Designing a binder for a phage head-tail connector protein

The target is a gp6-like head-tail connector protein from Ligilactobacillus, possibly one domain of it; connectors of this kind help join a phage's head to its tail.

Target sequence: MEKDDFINSMLTYLHLDDDPETMQELTAIVDGSIATIINGINQSLTYDDLKADNQFIMALRTLVTQTYYDRELANGYSFGFLSYVAPLQAKYSEVGNDDETDS

The starting binder is a 90-residue minibinder made of four helices.

Starting binder: QNFSNISFKEFIEIIEKNGLFDKAKEFYDLVKKIDTSDDDEREKYSSQIKELLEIIIKKFKENGVDISGNPSGQMKFQAYIVRYIELILQ

Co-folded model of the target and the binder:
Amino acid sequence: MEKDDFINSMLTYLHLDDDPETMQELTAIVDGSIATIINGINQSLTYDDLKADNQFIMALRTLVTQTYYDRELANGYSFGFLSYVAPLQAKYSEVGNDDETDS
Amino acid sequence: QNFSNISFKEFIEIIEKNGLFDKAKEFYDLVKKIDTSDDDEREKYSSQIKELLEIIIKKFKENGVDISGNPSGQMKFQAYIVRYIELILQ
């Protein structure tokens, strides 16, 4: 899913209007969530490397949703989110394992 | 050493060397409980999770591994715990 398509899908999923302030806020949450997931899986990857992986998309949706409703993540990461990430670490750490990133 | 550079194999070695399986299992169980908890129980379990993570993080630091407080470092670490426990439960 292209990044712009993902952001638009989150408007529908979260029942949000596309006014400029909402789009700016949602985009910031999406960008931060992408960075968090990628850097926790394999720092050498980009969104384009992962955009066709449905497990990555589900992890991203879960984190964006949680962050939207709880900006400080006061209750920590959900089990659902961590359960999506654990296989991603196995899949991409083994395939894209780089001594510089996973020493 | 920064945890962002720690492999899953190195993570497991530190967990097992320091007898941290029971604490890792407790983290796993608490995070699962939060998903099905009401607001009062979530707050209680969230506090327990934070205390538990501090204990595990301190043990990693004693073994020369610093776990960053930034979102990426914390997320990677917590996902390694879930991954470790699920591997053992297979």

Everything said here about structure and binding is the output of computation, and none of it has been measured in a lab.

The site on the target has three parts. One helix offers T36, I37, N39 and G40. A loop runs through N75, G76, Y77 and S78. A second helix starts at F79 and presents F81, L82, V85, A86, Q89 and A90. Much of this is greasy, with polar groups and exposed backbone around the loop. In the starting model, binder helix 4 covers both target helices, with M75 in the middle, while helices 2 and 3 reach F79 and the loop. Each round mutates the best design so far, called the baseline.

Round 1. Two helix 4 mutations come together, S72→G and M75→L. In the baseline, S72 rests on the target's N39, and M75 is buried among T36, I37, G40, Y77, F81 and V85. If I had to sum up the pair in a word, it'd be better, as a prediction. L75 keeps all six of M75's neighbors, while G72 only grazes T36, N39 and G40. Binder P71 now also meets T36. These contacts hardly explain the gain, and the two mutations can't be separated. The baseline now carries G72 and L75.

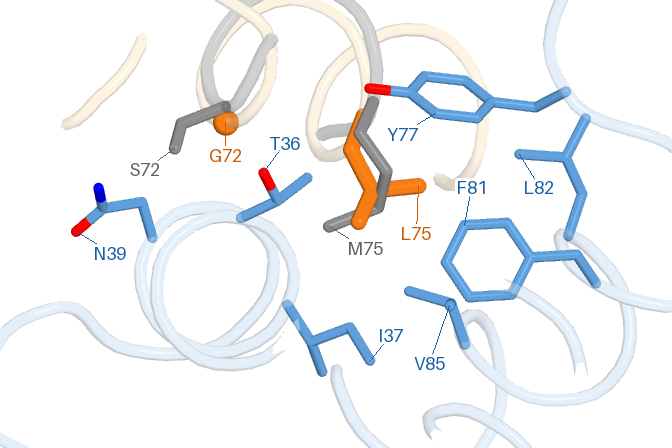
S72→G and M75→L beside target residues T36, I37, N39, Y77, F81, L82 and V85, with old side chains in gray, new ones in orange and the target in blue. Here and below, any dashes link polar atoms that lie close in one sampled model; the discussion ignores those that don't recur across predictions.

Round 2. Three mutations: F27→P and Y28→W in helix 2, and Y80→F in helix 4. F27 sits on the target's L82, Y28 on F79 and Y80 on Q89. The triple variant is predicted to leave this binder far less able to bind the target. W28 gains L82 alongside F79, and F80 stays on Q89, but P27 touches nothing lasting, and Q78 and A79 lose L82 and V85. Proline fits poorly within a helix, so P27 may disturb helix 2, though the trio hides each mutation's share. The baseline stays as it was.

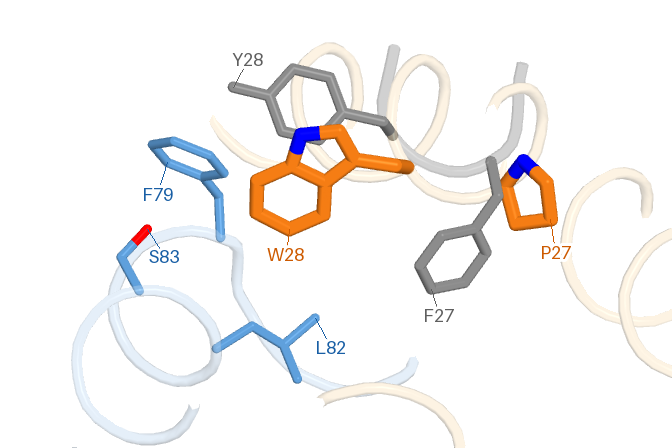
F27→P and Y28→W beside target residues F79, L82 and S83.

Round 3. Helix 4 takes A79→L and R83→F. A79 is a small residue against the target's V85, and R83 lies along A86 and A90. So, this variant versus the baseline: the variant is predicted to bind far more weakly. The model no longer settles on a reliable placement for the binder, so there are no new contacts to read. One possible reason is crowding, since leucine is much bulkier than alanine, but the loss of R83 could matter as much. The baseline is unchanged.

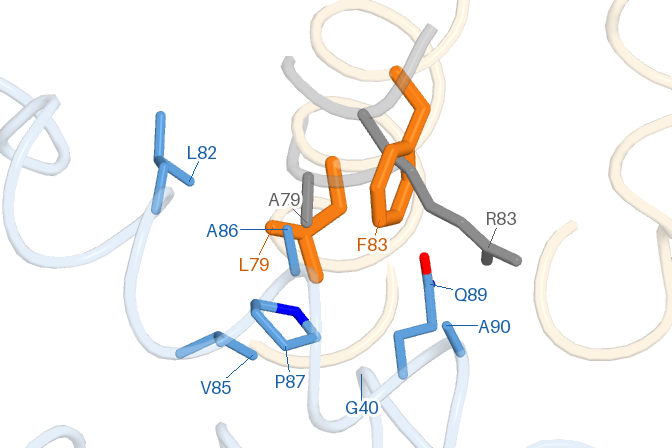
A79→L and R83→F beside target residues G40, L82, V85, A86, P87, Q89 and A90.

Round 4. V31→A in helix 2 joins L75→M in helix 4. V31 rests on the target's F79, and L75 holds the six-residue pocket described in round 1. If I had to sum up this pair in a word, it'd be worse, by the model's reckoning. A31 keeps F79. M75 keeps most of the pocket but loses G40, and P71 lets go of T36. Binder V82 and R83 pick up F79 and Q89, without an overall gain. Methionine is more flexible than leucine, which may make it a looser fit here. The baseline keeps V31 and L75.

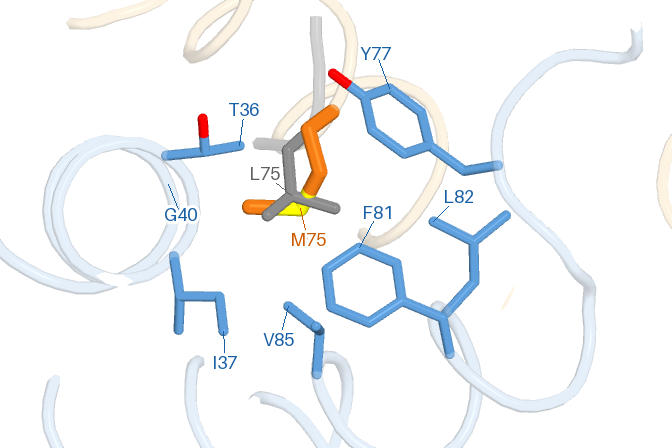
L75→M beside target residues T36, I37, G40, Y77, F81, L82 and V85.

Round 5. Two helix 4 mutations, L75→F and Y80→F. L75 fills the pocket between the target's two helices, and Y80 leans on Q89. The double variant is thought, on the predictions, to leave this binder far less able to bind the target. As in round 3, the modelled binder has no dependable position, so its contacts can't be interpreted. A phenylalanine ring is larger and more rigid than leucine's side chain and may not fit the pocket, but Y80→F could also contribute. Neither mutation is kept.

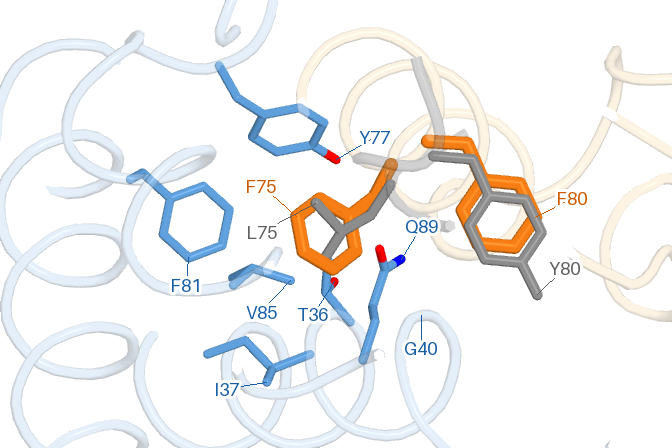
L75→F and Y80→F beside target residues T36, I37, G40, Y77, F81, V85 and Q89.

Round 6. K9→N changes helix 1, and Q78→F changes helix 4. K9 has no lasting contact with the target, while Q78 lies against L82. So, this variant versus the baseline: the variant is predicted to bind much more weakly. F78 stays on L82 and adds Y77, yet F27 loses L82, and P71 loses both T36 and its backbone hydrogen bond to Y77. The bulky ring may gain its own contacts at its neighbors' expense. N9 still touches nothing. The baseline holds.

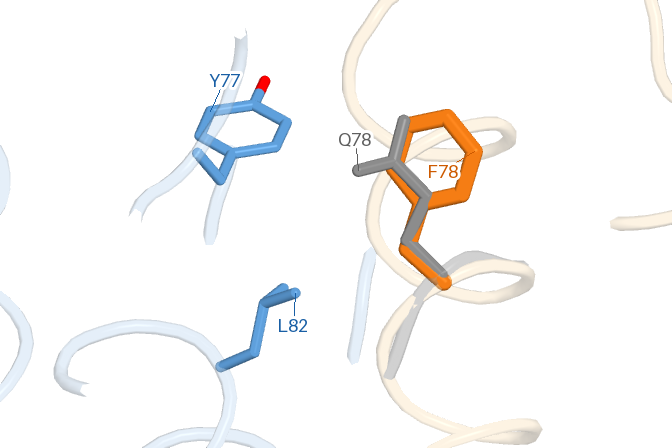
Q78→F beside target residues Y77 and L82.

Round 7. Three mutations: D35→Q in helix 2, with I49→R and E54→D in helix 3. In this baseline D35 only brushes S78, F79 and G80, and neither I49 nor E54 has a lasting contact. If I had to sum up the trio in a word, it'd be better, again as a prediction. Q35's side chain hydrogen-bonds to the backbone of F79 and G80 and rests on F79. R49 now skims N75 and G76, S46 reaches N75, and Q78 reaches Y77, though F27 loses L82. Glutamine's extra length may help it reach that backbone, but the three mutations aren't separated. Q35, R49 and D54 join the baseline.

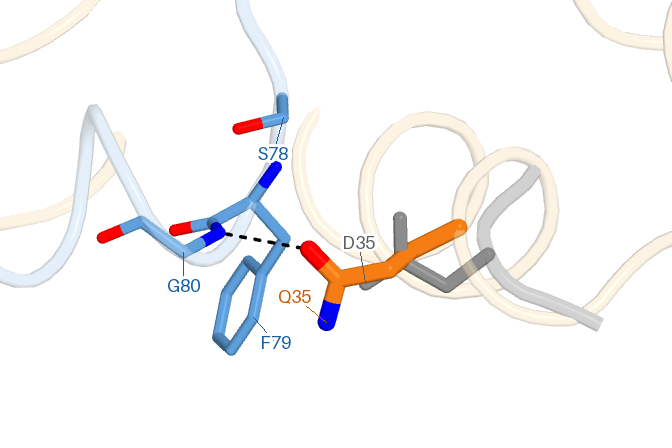
D35→Q beside target residues S78, F79 and G80.

Round 8. V31→A, S46→V and E86→L fall in helices 2, 3 and 4. V31 sits on the target's F79, S46 hydrogen-bonds to N75 and rests on it, and binder E86 grazes F79 and S83. The triple variant is predicted to leave this binder about as able to bind the target as before. A31 keeps F79, V46 keeps N75 without the hydrogen bond, and L86 now grazes the target's A86. R49 gains hydrogen bonds to the backbone of N75 and Y77, while R42 loses N75. Gains and losses may simply cancel. The baseline isn't changed.

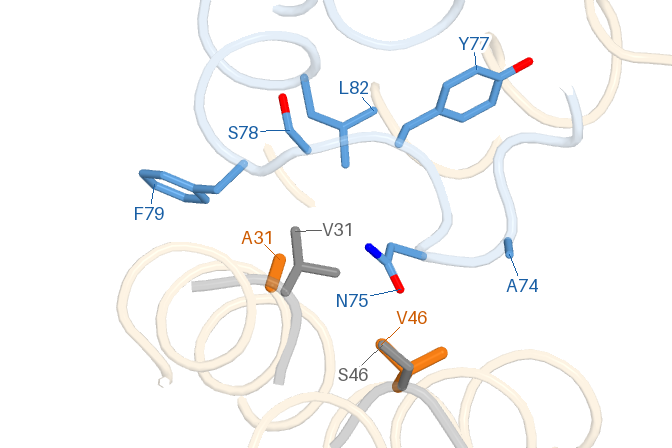
V31→A and S46→V beside target residues A74, N75, Y77, S78, F79 and L82.

Round 9. Helix 4 takes R83→L, I85→V and L89→Q. R83 covers the target's A86 and A90, while binder I85 and L89 have no lasting contact. So, this variant versus the baseline: the variant is predicted to bind more weakly. L83 keeps A86 but loses A90, and Y80 gains a backbone hydrogen bond to Q89. V85 and Q89 on the binder still touch nothing. Leucine is shorter than arginine, which may explain the lost reach to A90, though the other two mutations could also play a part. R83 stays in the baseline.

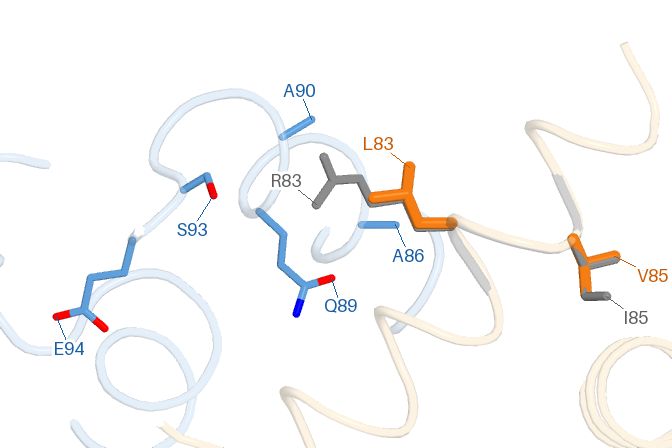
R83→L and I85→V beside target residues A86, Q89, A90, S93 and E94.

Round 10. Y28→F in helix 2 comes with D40→G at helix 3. Y28 lies against the target's F79, and D40 touches nothing on the target. If I had to sum up this pair in a word, it'd be neutral, as far as the model can tell. F28 keeps F79, and G40 on the binder remains without a contact. The two side chains at position 28 share an aromatic ring, which is probably what F79 meets, so losing the hydroxyl may cost little. The baseline keeps Y28 and D40.

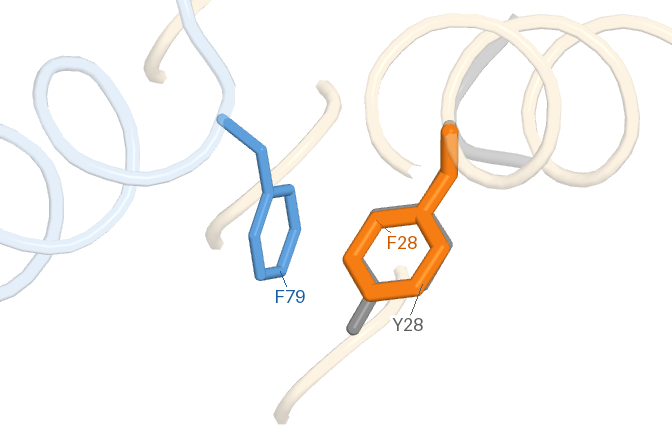
Y28→F beside target residue F79.

Round 11. R42→E in helix 3 is paired with R83→K in helix 4. R42 rests on the target's N75, and R83 on A86 and A90. The double variant is expected, from the predictions, to leave this binder far less able to bind the target. E42 stays on N75 and even hydrogen-bonds to it. K83 keeps A86 but loses A90, and Q35 loses its bond to the backbone of F79. Lysine preserves the positive charge at 83, so charge alone may not replace arginine's larger side chain. The reversed charge at 42 could matter too. The baseline remains.

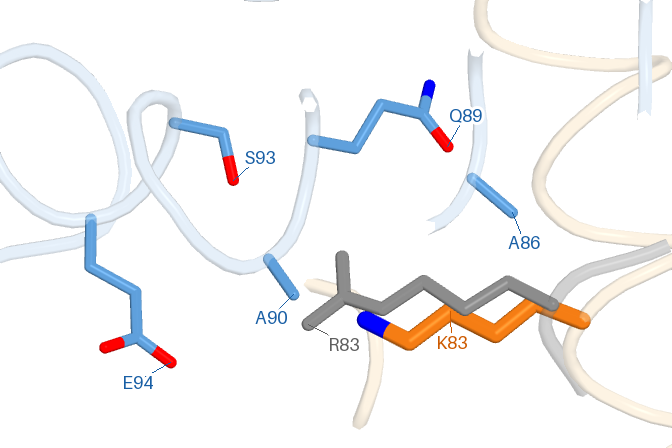
R83→K beside target residues A86, Q89, A90, S93 and E94.

Round 12. Y28→F and I34→A are in helix 2, and S68→T is in the loop before helix 4. Y28 sits on the target's F79, I34 just grazes N75, and S68 has no lasting contact. So, this variant versus the baseline: the variant is predicted to bind more weakly. F28 keeps F79, but A34 and T68 touch nothing. Q35 loses its bond to F79's backbone and R83 loses A86, while R49 gains G76 and a bond to Y77's backbone. The smaller A34 may give up useful greasy surface, though the trio leaves that open. The baseline is kept.

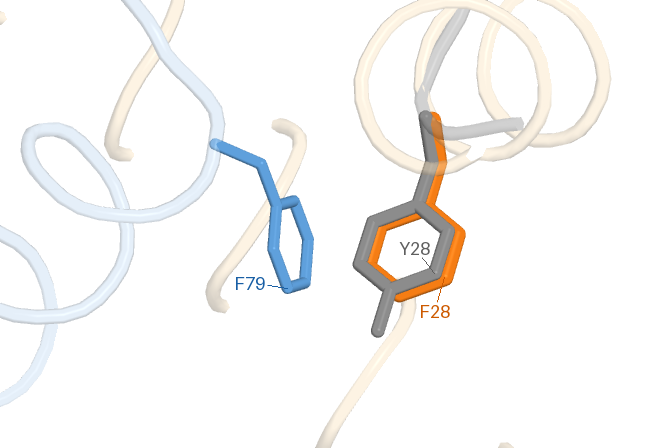
Y28→F beside target residue F79.

Round 13. V31→A and Q35→E are in helix 2, and G73→E is in helix 4. V31 rests on the target's F79, Q35 rests there too and bonds to the backbone of F79 and G80, and G73 touches nothing. If I had to sum up the trio in a word, it'd be better, by prediction. A31 keeps F79. E35 keeps F79 and the bond to G80's backbone, but not the one to F79's. R49 gains bonds to the backbone of N75 and Y77, and Q78 leaves Y77. Round 8 shows the same R49 bonds without a predicted gain, so the contacts don't settle the cause. A31, E35 and E73 enter the baseline.

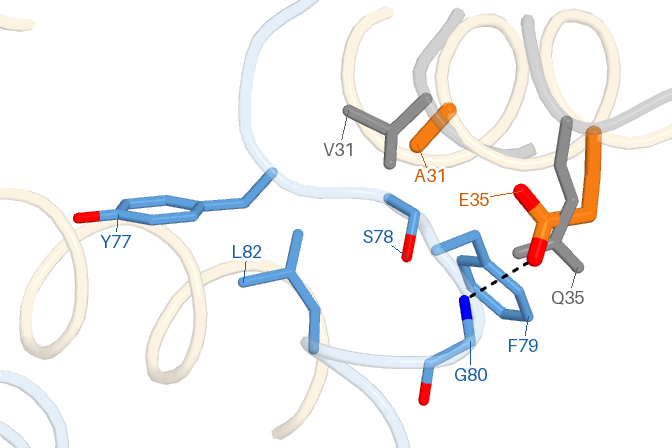
V31→A and Q35→E beside target residues Y77, S78, F79, G80 and L82.

Round 14. S4→N lies in the loop before helix 1, and L75→I in helix 4. S4 skims the target's Q43, and L75 fills its usual six-residue pocket. The double variant is predicted to leave this binder less able to bind the target. N4 skims N39 as well as Q43. I75 keeps T36, Y77, F81 and V85 but loses I37 and G40, and P71 loses its backbone bond to Y77. Isoleucine is as greasy as leucine but differently branched, so shape may be the problem. The baseline keeps S4 and L75.

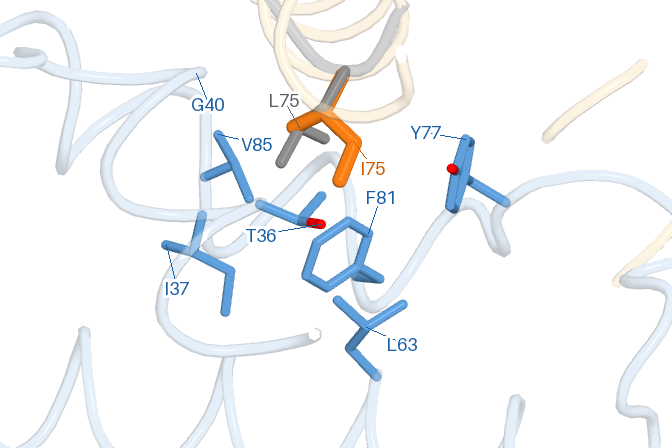
L75→I beside target residues T36, I37, G40, L63, Y77, F81 and V85.

Round 15. F27→W in helix 2 comes with E43→L in helix 3. F27 grazes the target's L82, and E43 grazes N75. So, this variant versus the baseline: the two are predicted to bind about the same. W27 settles more firmly on L82, while L43 loses N75. V82 gains A86 and R83 gains a hydrogen bond to Q89, but A79 loses V85. Tryptophan's larger surface may help at L82, with losses elsewhere offsetting it. The baseline is left alone.

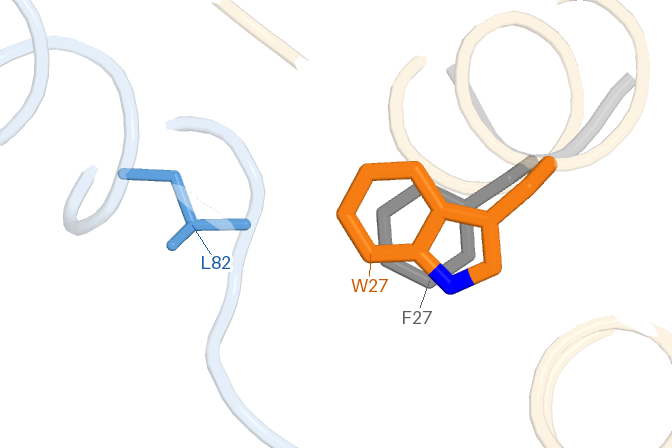
F27→W beside target residue L82.

Round 16. K32→M, R49→W and A79→N fall in helices 2, 3 and 4. K32 lies on the target's F79, R49 bonds to the backbone of N75 and Y77, and A79 rests on V85. If I had to sum up the trio in a word, it'd be worse, and the predicted drop is large. M32 keeps F79 and N79 keeps V85, but W49 trades both backbone bonds for contact with G76, and Q78 loses L82. R83 gains a hydrogen bond to Q89. Replacing charged arginine with bulky, mostly greasy tryptophan may suit this polar loop poorly, though the other mutations may share the blame. None is adopted.

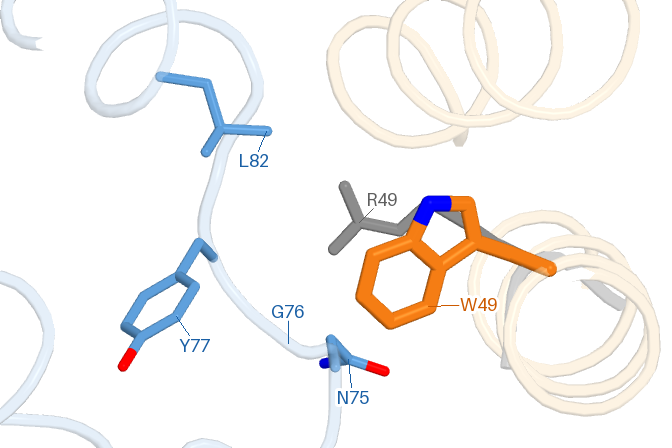
R49→W beside target residues N75, G76, Y77 and L82.

Round 17. F8→M is in helix 1 and A79→H in helix 4. F8 has no lasting contact with the target, and A79 sits on V85. The double variant is predicted to leave this binder far less able to bind the target. The model again fails to place the binder reliably, so new contacts can't be read. Histidine is larger and more polar than alanine, which may suit the space by V85 badly. F8→M could instead upset the binder's own packing. The baseline stands.

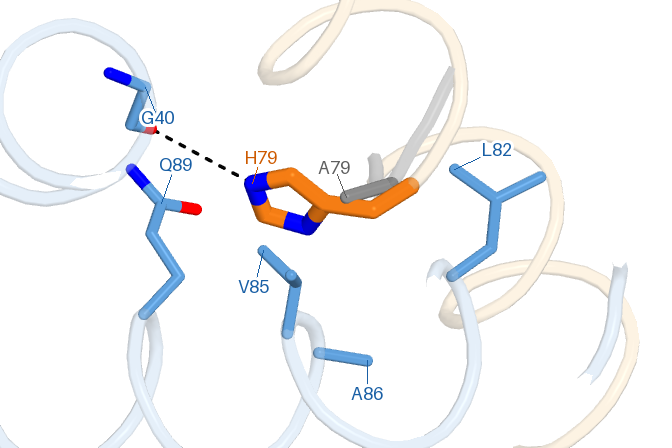
A79→H beside target residues G40, L82, V85, A86 and Q89.

Round 18. E35→D in helix 2 joins L75→F in helix 4. E35 rests on the target's F79 and bonds to G80's backbone, and L75 fills the central pocket. So, this variant versus the baseline: the variant is predicted to bind far more weakly. Yet D35 adds S78 and a bond to F79's backbone, and F75 keeps all six neighbors and adds L82. The contact list therefore doesn't explain the drop. A strained fit around the larger ring is one possibility. E35 and L75 remain.

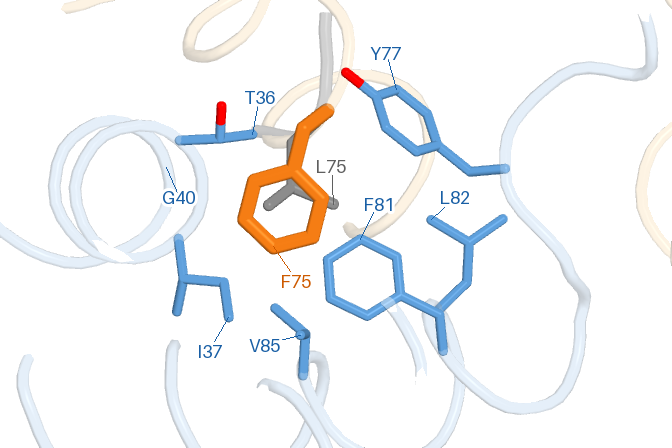
L75→F beside target residues T36, I37, G40, Y77, F81, L82 and V85.

The overall best is the round 13 design, predicted to bind far better than the starting binder. It carries V31→A, D35→E, I49→R, E54→D, S72→G, G73→E and M75→L, and its modelled interface is a confident one.

Final binder: QNFSNISFKEFIEIIEKNGLFDKAKEFYDLAKKIETSDDDEREKYSSQRKELLDIIIKKFKENGVDISGNPGEQLKFQAYIVRYIELILQ

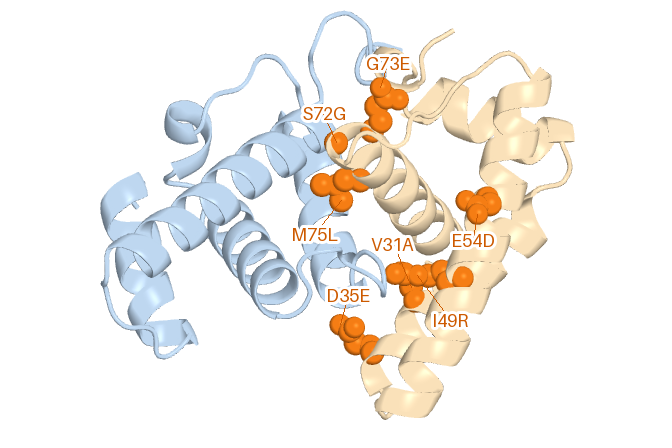
The whole final complex, with the target in pale blue, the binder in pale orange and the side chains that differ from the start as orange spheres.

What does this target want from a binder? The predictions favor a medium-sized, greasy side chain at binder position 75, between the target's two helices. Leucine is the preferred choice: methionine, isoleucine and phenylalanine all appear in weaker variants, though always with a partner mutation. Nearby, position 79 seems to want something small against V85, since leucine, asparagine and histidine all coincide with large predicted losses. Position 83 favors arginine across A86 and A90; leucine, lysine and phenylalanine all come with poorer predictions.

Around F79, an aromatic residue at 28 looks useful, and phenylalanine can probably stand in for tyrosine. Alanine is tolerated at 31. At 35, a polar side chain that can bond to the F79–G80 backbone is favored, with glutamate in the best design. By the loop, arginine at 49 can bond to the backbone of N75 and Y77, and tryptophan there accompanies a large loss. S46 also meets N75, but valine in its place comes out about even.

The predictions advise against bulk at 75 and 79, a large aromatic at 78 and proline at 27, with the caution that every round combines mutations. They also warn against counting contacts alone: phenylalanine at 75 can touch everything leucine does, and more, and still sit in a much weaker design.